Side-chain changes in a minibinder against the phosphocarrier protein HPr

The target is bacterial HPr: MSNVAPSAQAVLNICNQRGLHARASAKFVKLASEFESEIQVTRDGVTVDARSIMGLLMLGAGIGCGVEVKAEGPDAAEAVAALTDLVARRFDEDQ

The starting design is a 65-residue minibinder: SLTEAENLAIFKEYRRRVAAAAKRVFAAGYDLNAKEEDMAPEHLAYLRLVESGEEFVRAYLRSQQ

The site is mostly helical. Target Ala22, Ala26, Val29, Ile53, Met54, Leu57 and Met58 offer nonpolar surface, while target His21, Arg23, Lys27, Lys30 and Asp92 add polar and charged groups. The binder meets them with two helices and the connecting loop. All structures and outcomes here come from computation, with nothing measured at the bench. Each trial changes the parent, meaning the best design so far, and residues belong to the binder unless marked as the target's.

Trial 1 changes phenylalanine 26 to isoleucine, tyrosine 46 to phenylalanine and leucine 61 to phenylalanine. Phe26 rests against target Val29 and Lys30, Tyr46 grazes target Ala26 and Ile53, and Leu61 just reaches target Met58. The predicted effect is strongly negative, and no reliable complex emerges. Isoleucine may fail to cover the surface under the Phe26 ring, though the three changes cannot be separated.

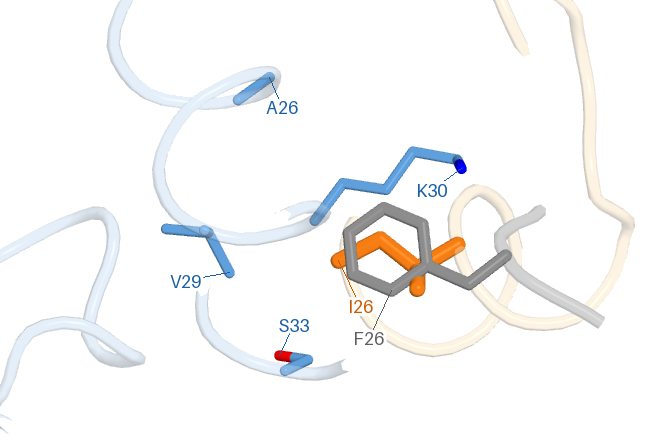
Phenylalanine 26 to isoleucine near target Ala26, Val29, Lys30 and Ser33, with the old side chain gray, the new one orange and target residues blue. Each close-up shows one of several predicted models, with close polar atoms joined by dashes; the description keeps to bonds found in a majority of the models.

Trial 2 changes alanine 45 to glutamate and leucine 61 to lysine. Ala45 has no consistent partner, and Leu61 brushes target Met58. The variant ranks lower. Glu45 also finds no partner, while Lys61 lies against target Met58 and hydrogen bonds to its backbone. These added contacts do not explain the decline.

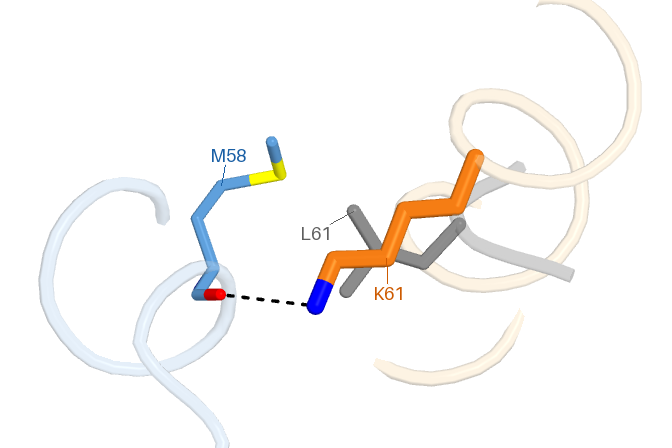
Leucine 61 to lysine beside target Met58.

In trial 3, the changes are glutamate 51 to tyrosine and tyrosine 60 to arginine. Glu51 touches target Ala22, and Tyr60 leans on target Met58. The pair is predicted to be very harmful, leaving the binder's placement uncertain. A ring may be too bulky beside target Ala22, or charged arginine may be a poor partner for the methionine.

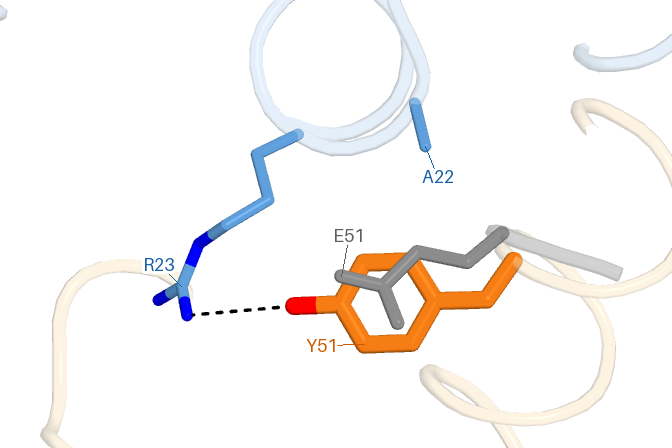
Glutamate 51 to tyrosine, with target Ala22 and Arg23.

Trial 4 changes phenylalanine 11 to aspartate and asparagine 33 to glutamine. Phe11 covers target Met54, and Asn33 hydrogen bonds to target Lys27 and Asp92. This is expected to be a much weaker binder, and its contacts cannot be read reliably. Putting a carboxylate against nonpolar methionine is a likely cost, and the longer glutamine may also misplace the loop's amide.

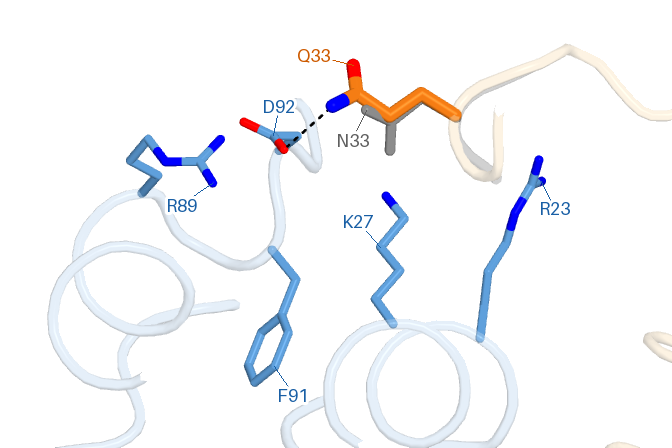
Asparagine 33 to glutamine among target Arg23, Lys27, Phe91 and Asp92.

Trial 5 combines leucine 47 to tyrosine with glutamate 54 to isoleucine. Leu47 lies along target Arg23. Glu54 fits against target His21, Ala22 and Leu57 and hydrogen bonds to the backbone of that alanine. The design ranks far lower, with no dependable binding geometry. Isoleucine's side chain cannot make the hydrogen bond, which plausibly contributes.

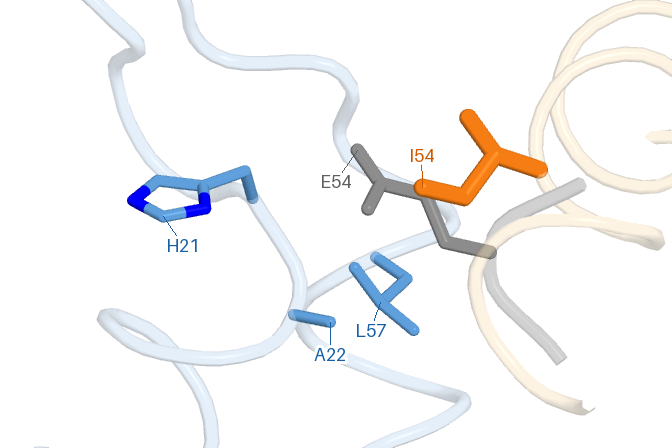
Glutamate 54 to isoleucine beside target His21, Ala22 and Leu57.

Trial 6 changes phenylalanine 26 to leucine and leucine 32 to methionine. Both old side chains touch target Lys30, with Phe26 also on target Val29 and Leu32 on target Lys27. The changes are predicted to be highly deleterious, and the complex is poorly defined. Since both replacements remain hydrophobic, shape may matter here as well as polarity.

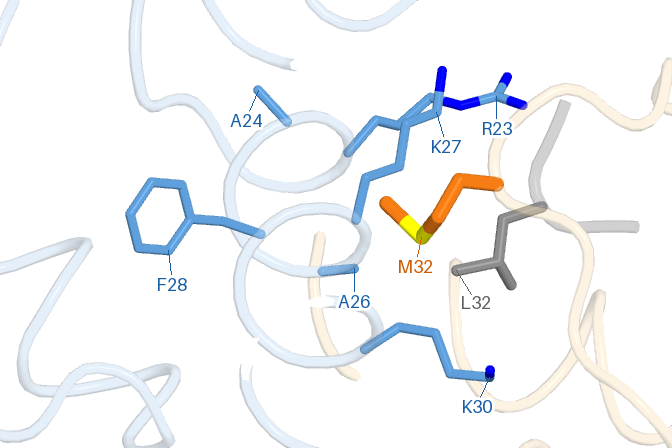
Leucine 32 to methionine, overlaid on the parent's pose near target Arg23, Lys27 and Lys30.

Trial 7 pairs leucine 32 to glutamine with tyrosine 46 to isoleucine. Leu32 contacts target Lys27 and Lys30 and bonds through its backbone to target Arg23, while Tyr46 skims target Ala26 and Ile53. The predicted effect is sharply negative, with no trustworthy pose. Glutamine may suit the lysines' hydrocarbon stems poorly, and isoleucine lacks the reach of a ring.

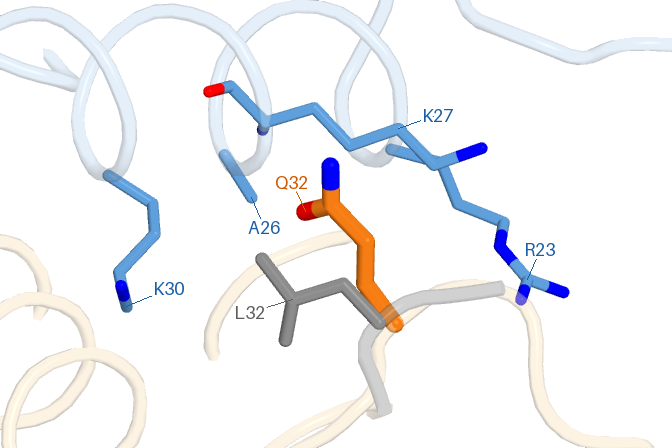
Leucine 32 to glutamine, overlaid on the parent's pose near target Arg23, Ala26, Lys27 and Lys30.

Trial 8 changes tyrosine 46 to isoleucine and glutamate 51 to isoleucine. Tyr46 is in light contact with target Ala26 and Ile53, and Glu51 meets target Ala22. The variant ranks far below the parent and cannot be placed with confidence. Losing the ring, or losing a polar, helix-friendly glutamate, could be responsible.

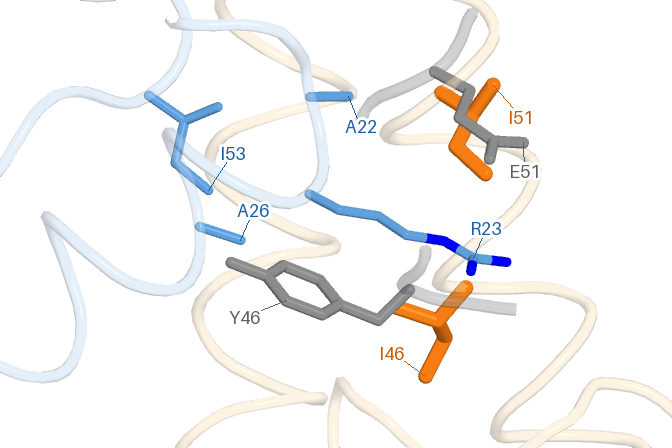
Glutamate 51 and tyrosine 46, each changed to isoleucine, with target Ala22, Arg23, Ala26 and Ile53.

In trial 9, the changes are leucine 47 to glutamine and glutamate 54 to phenylalanine. Leu47 touches target Arg23, and Glu54 sits among target His21, Ala22 and Leu57. A weaker binder is expected. It adopts a different pose, with Gln47 against target Arg18 and Phe54 lacking a stable partner. The shift suggests that at least one of the old residues helps set the original orientation.

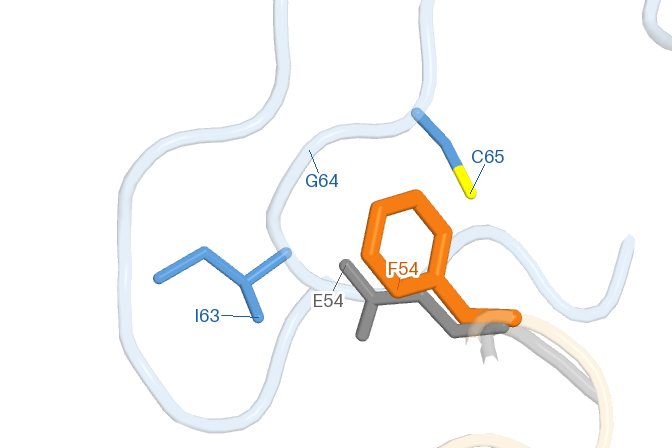
Glutamate 54 to phenylalanine, with the parent overlaid on the variant's pose near target Ile63, Gly64 and Cys65.

Trial 10 changes phenylalanine 11 to isoleucine and glutamate 54 to glutamine. Phe11 lies on target Met54, and Glu54 bonds to the backbone of target Ala22. The combination is predicted to be severely deleterious, and no convincing interface forms. A neutral amide may accept that hydrogen bond less well than a carboxylate, while isoleucine may cover less of the methionine.

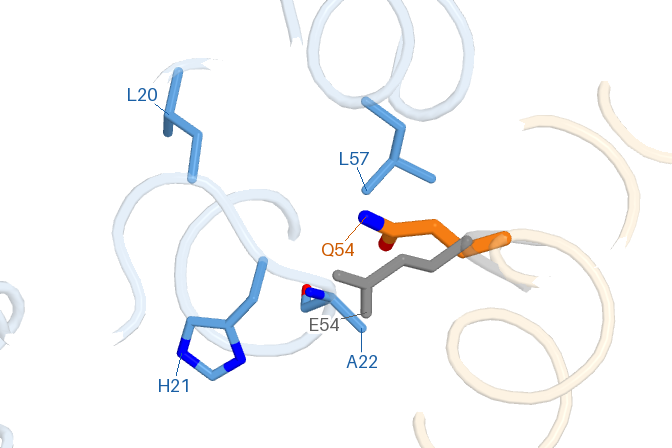
Glutamate 54 to glutamine, overlaid on the parent's pose beside target Leu20, His21, Ala22 and Leu57.

Trial 11 changes leucine 32 to arginine, alanine 34 to tyrosine and glutamate 54 to glutamine. The backbones of Leu32 and Ala34 hydrogen bond to target Arg23, and Glu54 engages target Ala22. This design ranks much lower, with its position unresolved. Arginine could be repelled by target Arg23, Lys27 and Lys30, adding to any cost of losing the carboxylate.

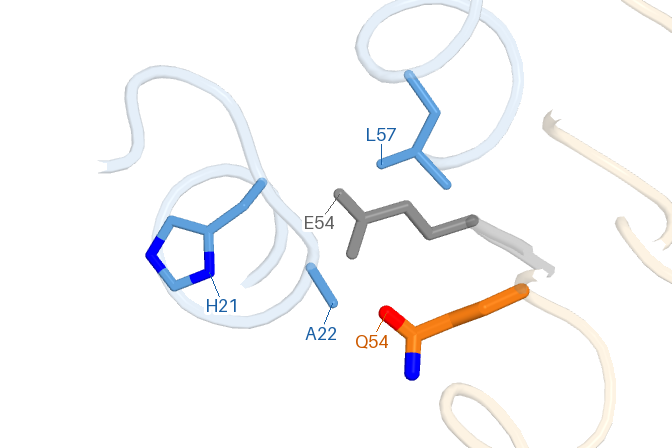
Glutamate 54 to glutamine, superimposed on the parent's pose with target His21, Ala22 and Leu57.

Trial 12 changes phenylalanine 26 to asparagine, asparagine 33 to histidine and valine 50 to arginine. Phe26 contacts target Val29 and Lys30, Asn33 bonds to target Lys27 and Asp92, and Val50 meets target Ala22 and Ile53. The predicted effect is negative. The binder moves, so that Asn26 grazes target Gly45 and Val46, His33 hydrogen bonds to target Gln40, and Arg50 lies on target Ser52 and Met54. The original nonpolar surface probably accommodates Asn26 and Arg50 poorly.

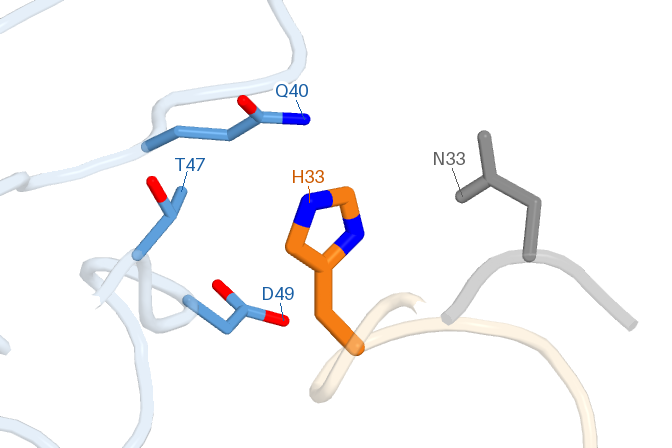
Asparagine 33 to histidine, with the parent overlaid on the variant's pose near target Gln40, Thr47 and Asp49.

Trial 13 combines arginine 15 to lysine, asparagine 33 to histidine and leucine 61 to lysine. Arg15 rests on target Met54, Asn33 links to target Lys27 and Asp92, and Leu61 skims target Met58. The set is predicted to be very harmful and yields no reliable contacts. Histidine may not reproduce asparagine's hydrogen bonds, though either lysine could share the blame.

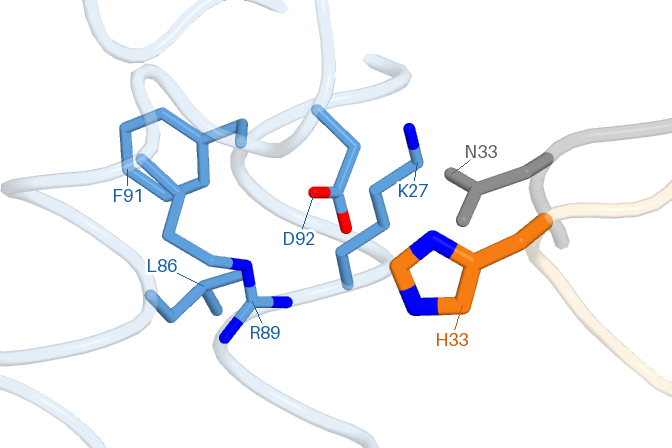
Asparagine 33 to histidine among target Lys27, Arg89, Phe91 and Asp92.

Trial 14 changes tyrosine 14 to glycine, leucine 32 to asparagine and methionine 39 to tryptophan. Tyr14 touches target Met54, Leu32 lies across target Lys27 and Lys30, and Met39 brushes target Arg23. The result is expected to be a far weaker binder, with no clear docking arrangement. Glycine removes a contact surface and may loosen the first helix, while asparagine offers the lysines less hydrocarbon.

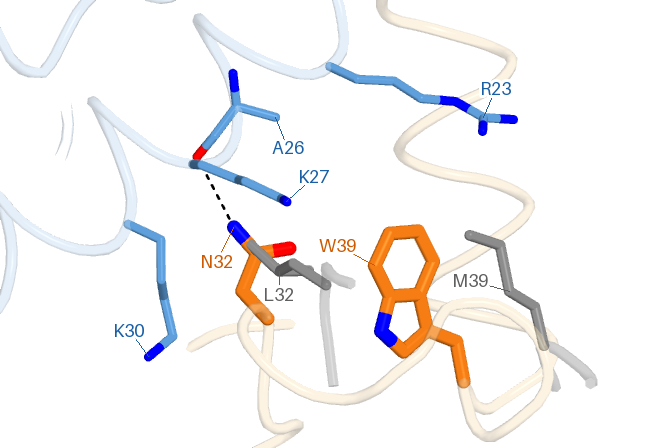
Leucine 32 to asparagine and methionine 39 to tryptophan, with target Arg23, Lys27 and Lys30.

Trial 15 changes phenylalanine 26 to valine and leucine 61 to valine. Phe26 spans target Val29 and Lys30, whereas Leu61 hardly meets target Met58. The variant ranks far lower, and its pose is uncertain. Valine is probably too short to stand in for the ring, and it is less favorable in a helix than either old residue.

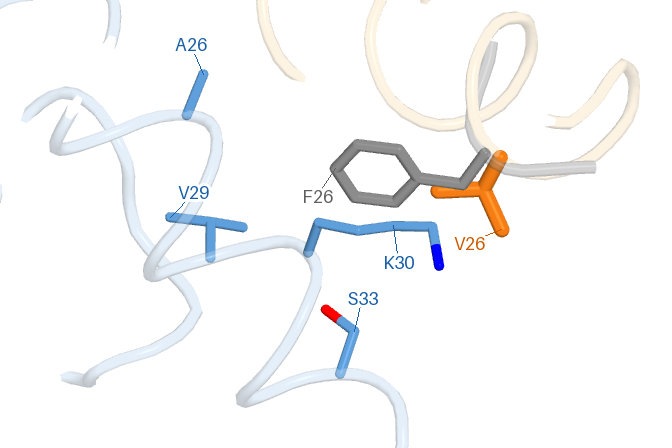
Phenylalanine 26 to valine, overlaid on the parent's pose near target Val29 and Lys30.

Trial 16 pairs tyrosine 46 to phenylalanine with leucine 47 to methionine. Tyr46 only grazes target Ala26 and Ile53, and Leu47 lies along target Arg23. The pair is predicted to be beneficial, and this design becomes the parent. Phe46 now settles against target Ala26 and Ile53, and Met47 reaches target Ala26 as well as Arg23. Elsewhere, Val18 gains target Met54, Glu51 gains target Arg23, and Val50 trades target Ile53 for Leu57, while Val57 and Tyr60 lose target Met58.

Removing the hydroxyl may let the ring sit closer to nonpolar surface, with flexible methionine adapting beside it. Neither change is isolated, and Phe46 also appears in trial 1, so it does not guarantee a gain.

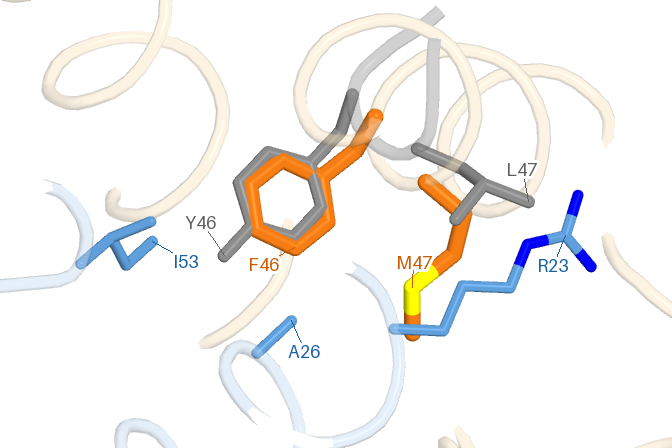
Tyrosine 46 to phenylalanine and leucine 47 to methionine, with target Arg23, Ala26 and Ile53.

Trial 17 changes phenylalanine 26 to asparagine, glutamate 51 to leucine and arginine 62 to serine. In the new parent, Phe26 still covers target Val29 and Lys30, and Glu51 touches target Ala22 and forms a salt bridge with target Arg23. Arg62 bonds to the backbone of target Met58 and Leu59, near the like charge of target Arg43. The predicted effect is strongly negative, with no dependable pose. Lost packing and polar bonds probably outweigh any relief of repulsion.

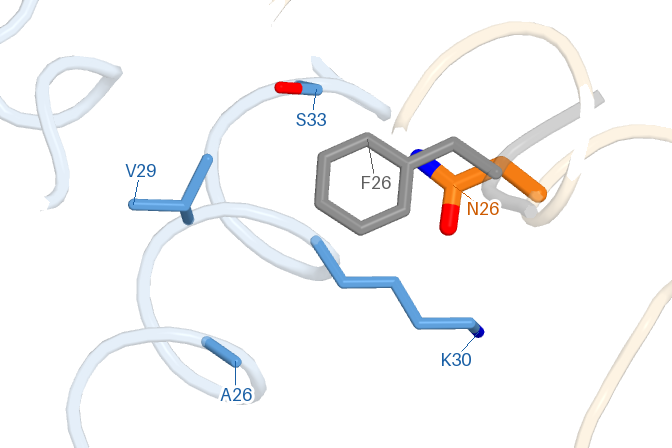
Phenylalanine 26 to asparagine beside target Ala26, Val29, Lys30 and Ser33.

In trial 18, the changes are alanine 22 to valine and phenylalanine 26 to tyrosine. The binder's Ala22 just reaches target Ile53, and Phe26 sits on target Val29 and Lys30. They are predicted to be highly deleterious, and the binder finds no well-defined position. Both add bulk, so crowding is plausible, as is a cost for burying the hydroxyl.

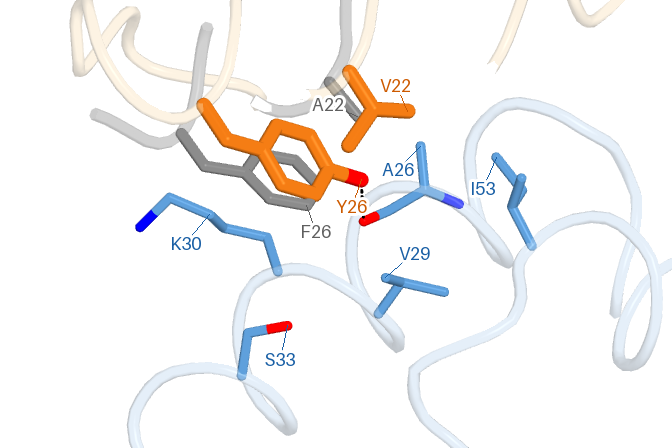
Phenylalanine 26 to tyrosine and alanine 22 to valine, with target Val29, Lys30 and Ile53.

Trial 19 changes valine 18, valine 50 and valine 57 to isoleucine. Val18 touches target Ile53 and Met54, Val50 target Ala22 and Leu57, and Val57 target Met54 and Leu57. The variant is expected to be a much stronger binder, and all three changes are kept. Ile18 retains its partners, Ile50 meets target Ala22 and Ile53, and Ile57 adds target Met58, as does Phe11. Meanwhile Asn33 loses target Asp92, and Glu36 loses its salt bridge to target Arg23.

Each isoleucine adds one carbon while preserving valine's branching, which likely fills space over the nonpolar patch well enough to offset the lost polar contacts. The credit belongs to the three as a group.

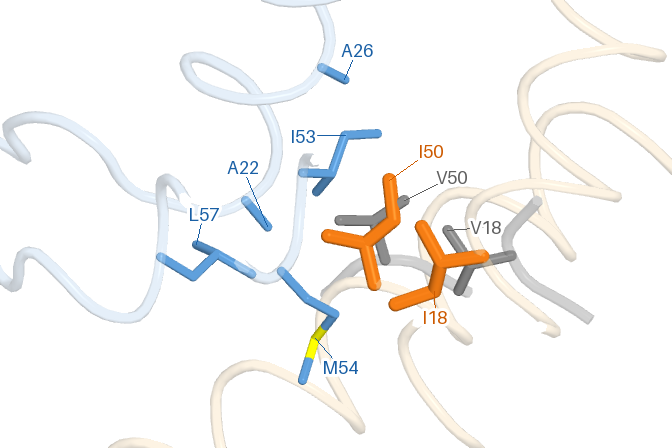
Valine 50 and valine 18, each changed to isoleucine, with target Ala22, Ile53, Met54 and Leu57.

The best design comes from trial 19, carries Ile18, Phe46, Met47, Ile50 and Ile57, and ranks far above the start with a confidently predicted interface: SLTEAENLAIFKEYRRRIAAAAKRVFAAGYDLNAKEEDMAPEHLAFMRLIESGEEFIRAYLRSQQ

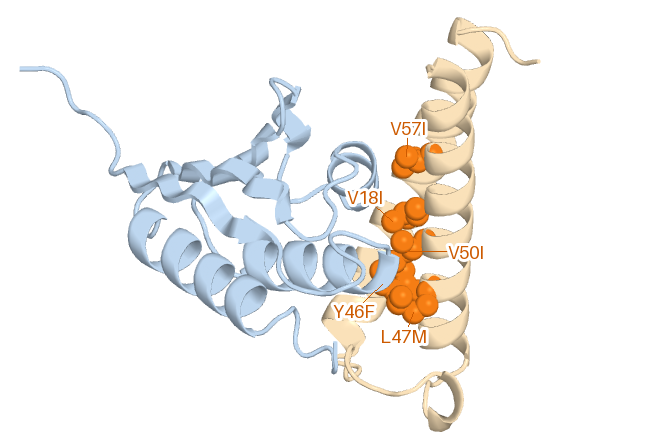
The whole final complex, with the target pale blue, the binder pale orange and side chains that differ from the start as orange spheres.

The predictions favor close hydrophobic coverage of target Ile53, Met54, Leu57 and Met58. Phe11, Tyr14, Arg15 and Ile18 gather around target Met54 from the first helix, and Ile50 and Ile57 complete the cover from the second. Beside them, the favored pairing is a plain aromatic ring at 46, against target Ala26 and Ile53, with methionine at 47 along target Arg23. Both gains come from modest adjustments to side chains already at the site.

They also favor keeping Phe26 on target Val29 and Lys30, Leu32 across target Lys27 and Lys30, and Glu54 at the backbone of target Ala22. In the loop, the backbones of 32 and 34 hold target Arg23 and Asn33 bonds to target Lys27, whereas the link to target Asp92 and the Glu36 salt bridge appear dispensable. Every variant altered at 11, 26, 32, 33, 51 or 54 ranks lower, though always alongside other changes, so no single position is proven essential. On this evidence, the things to avoid are charged or polar replacements at the hydrophobic contacts, a different shape at 26 or 32, and loss of the carboxylate at 54.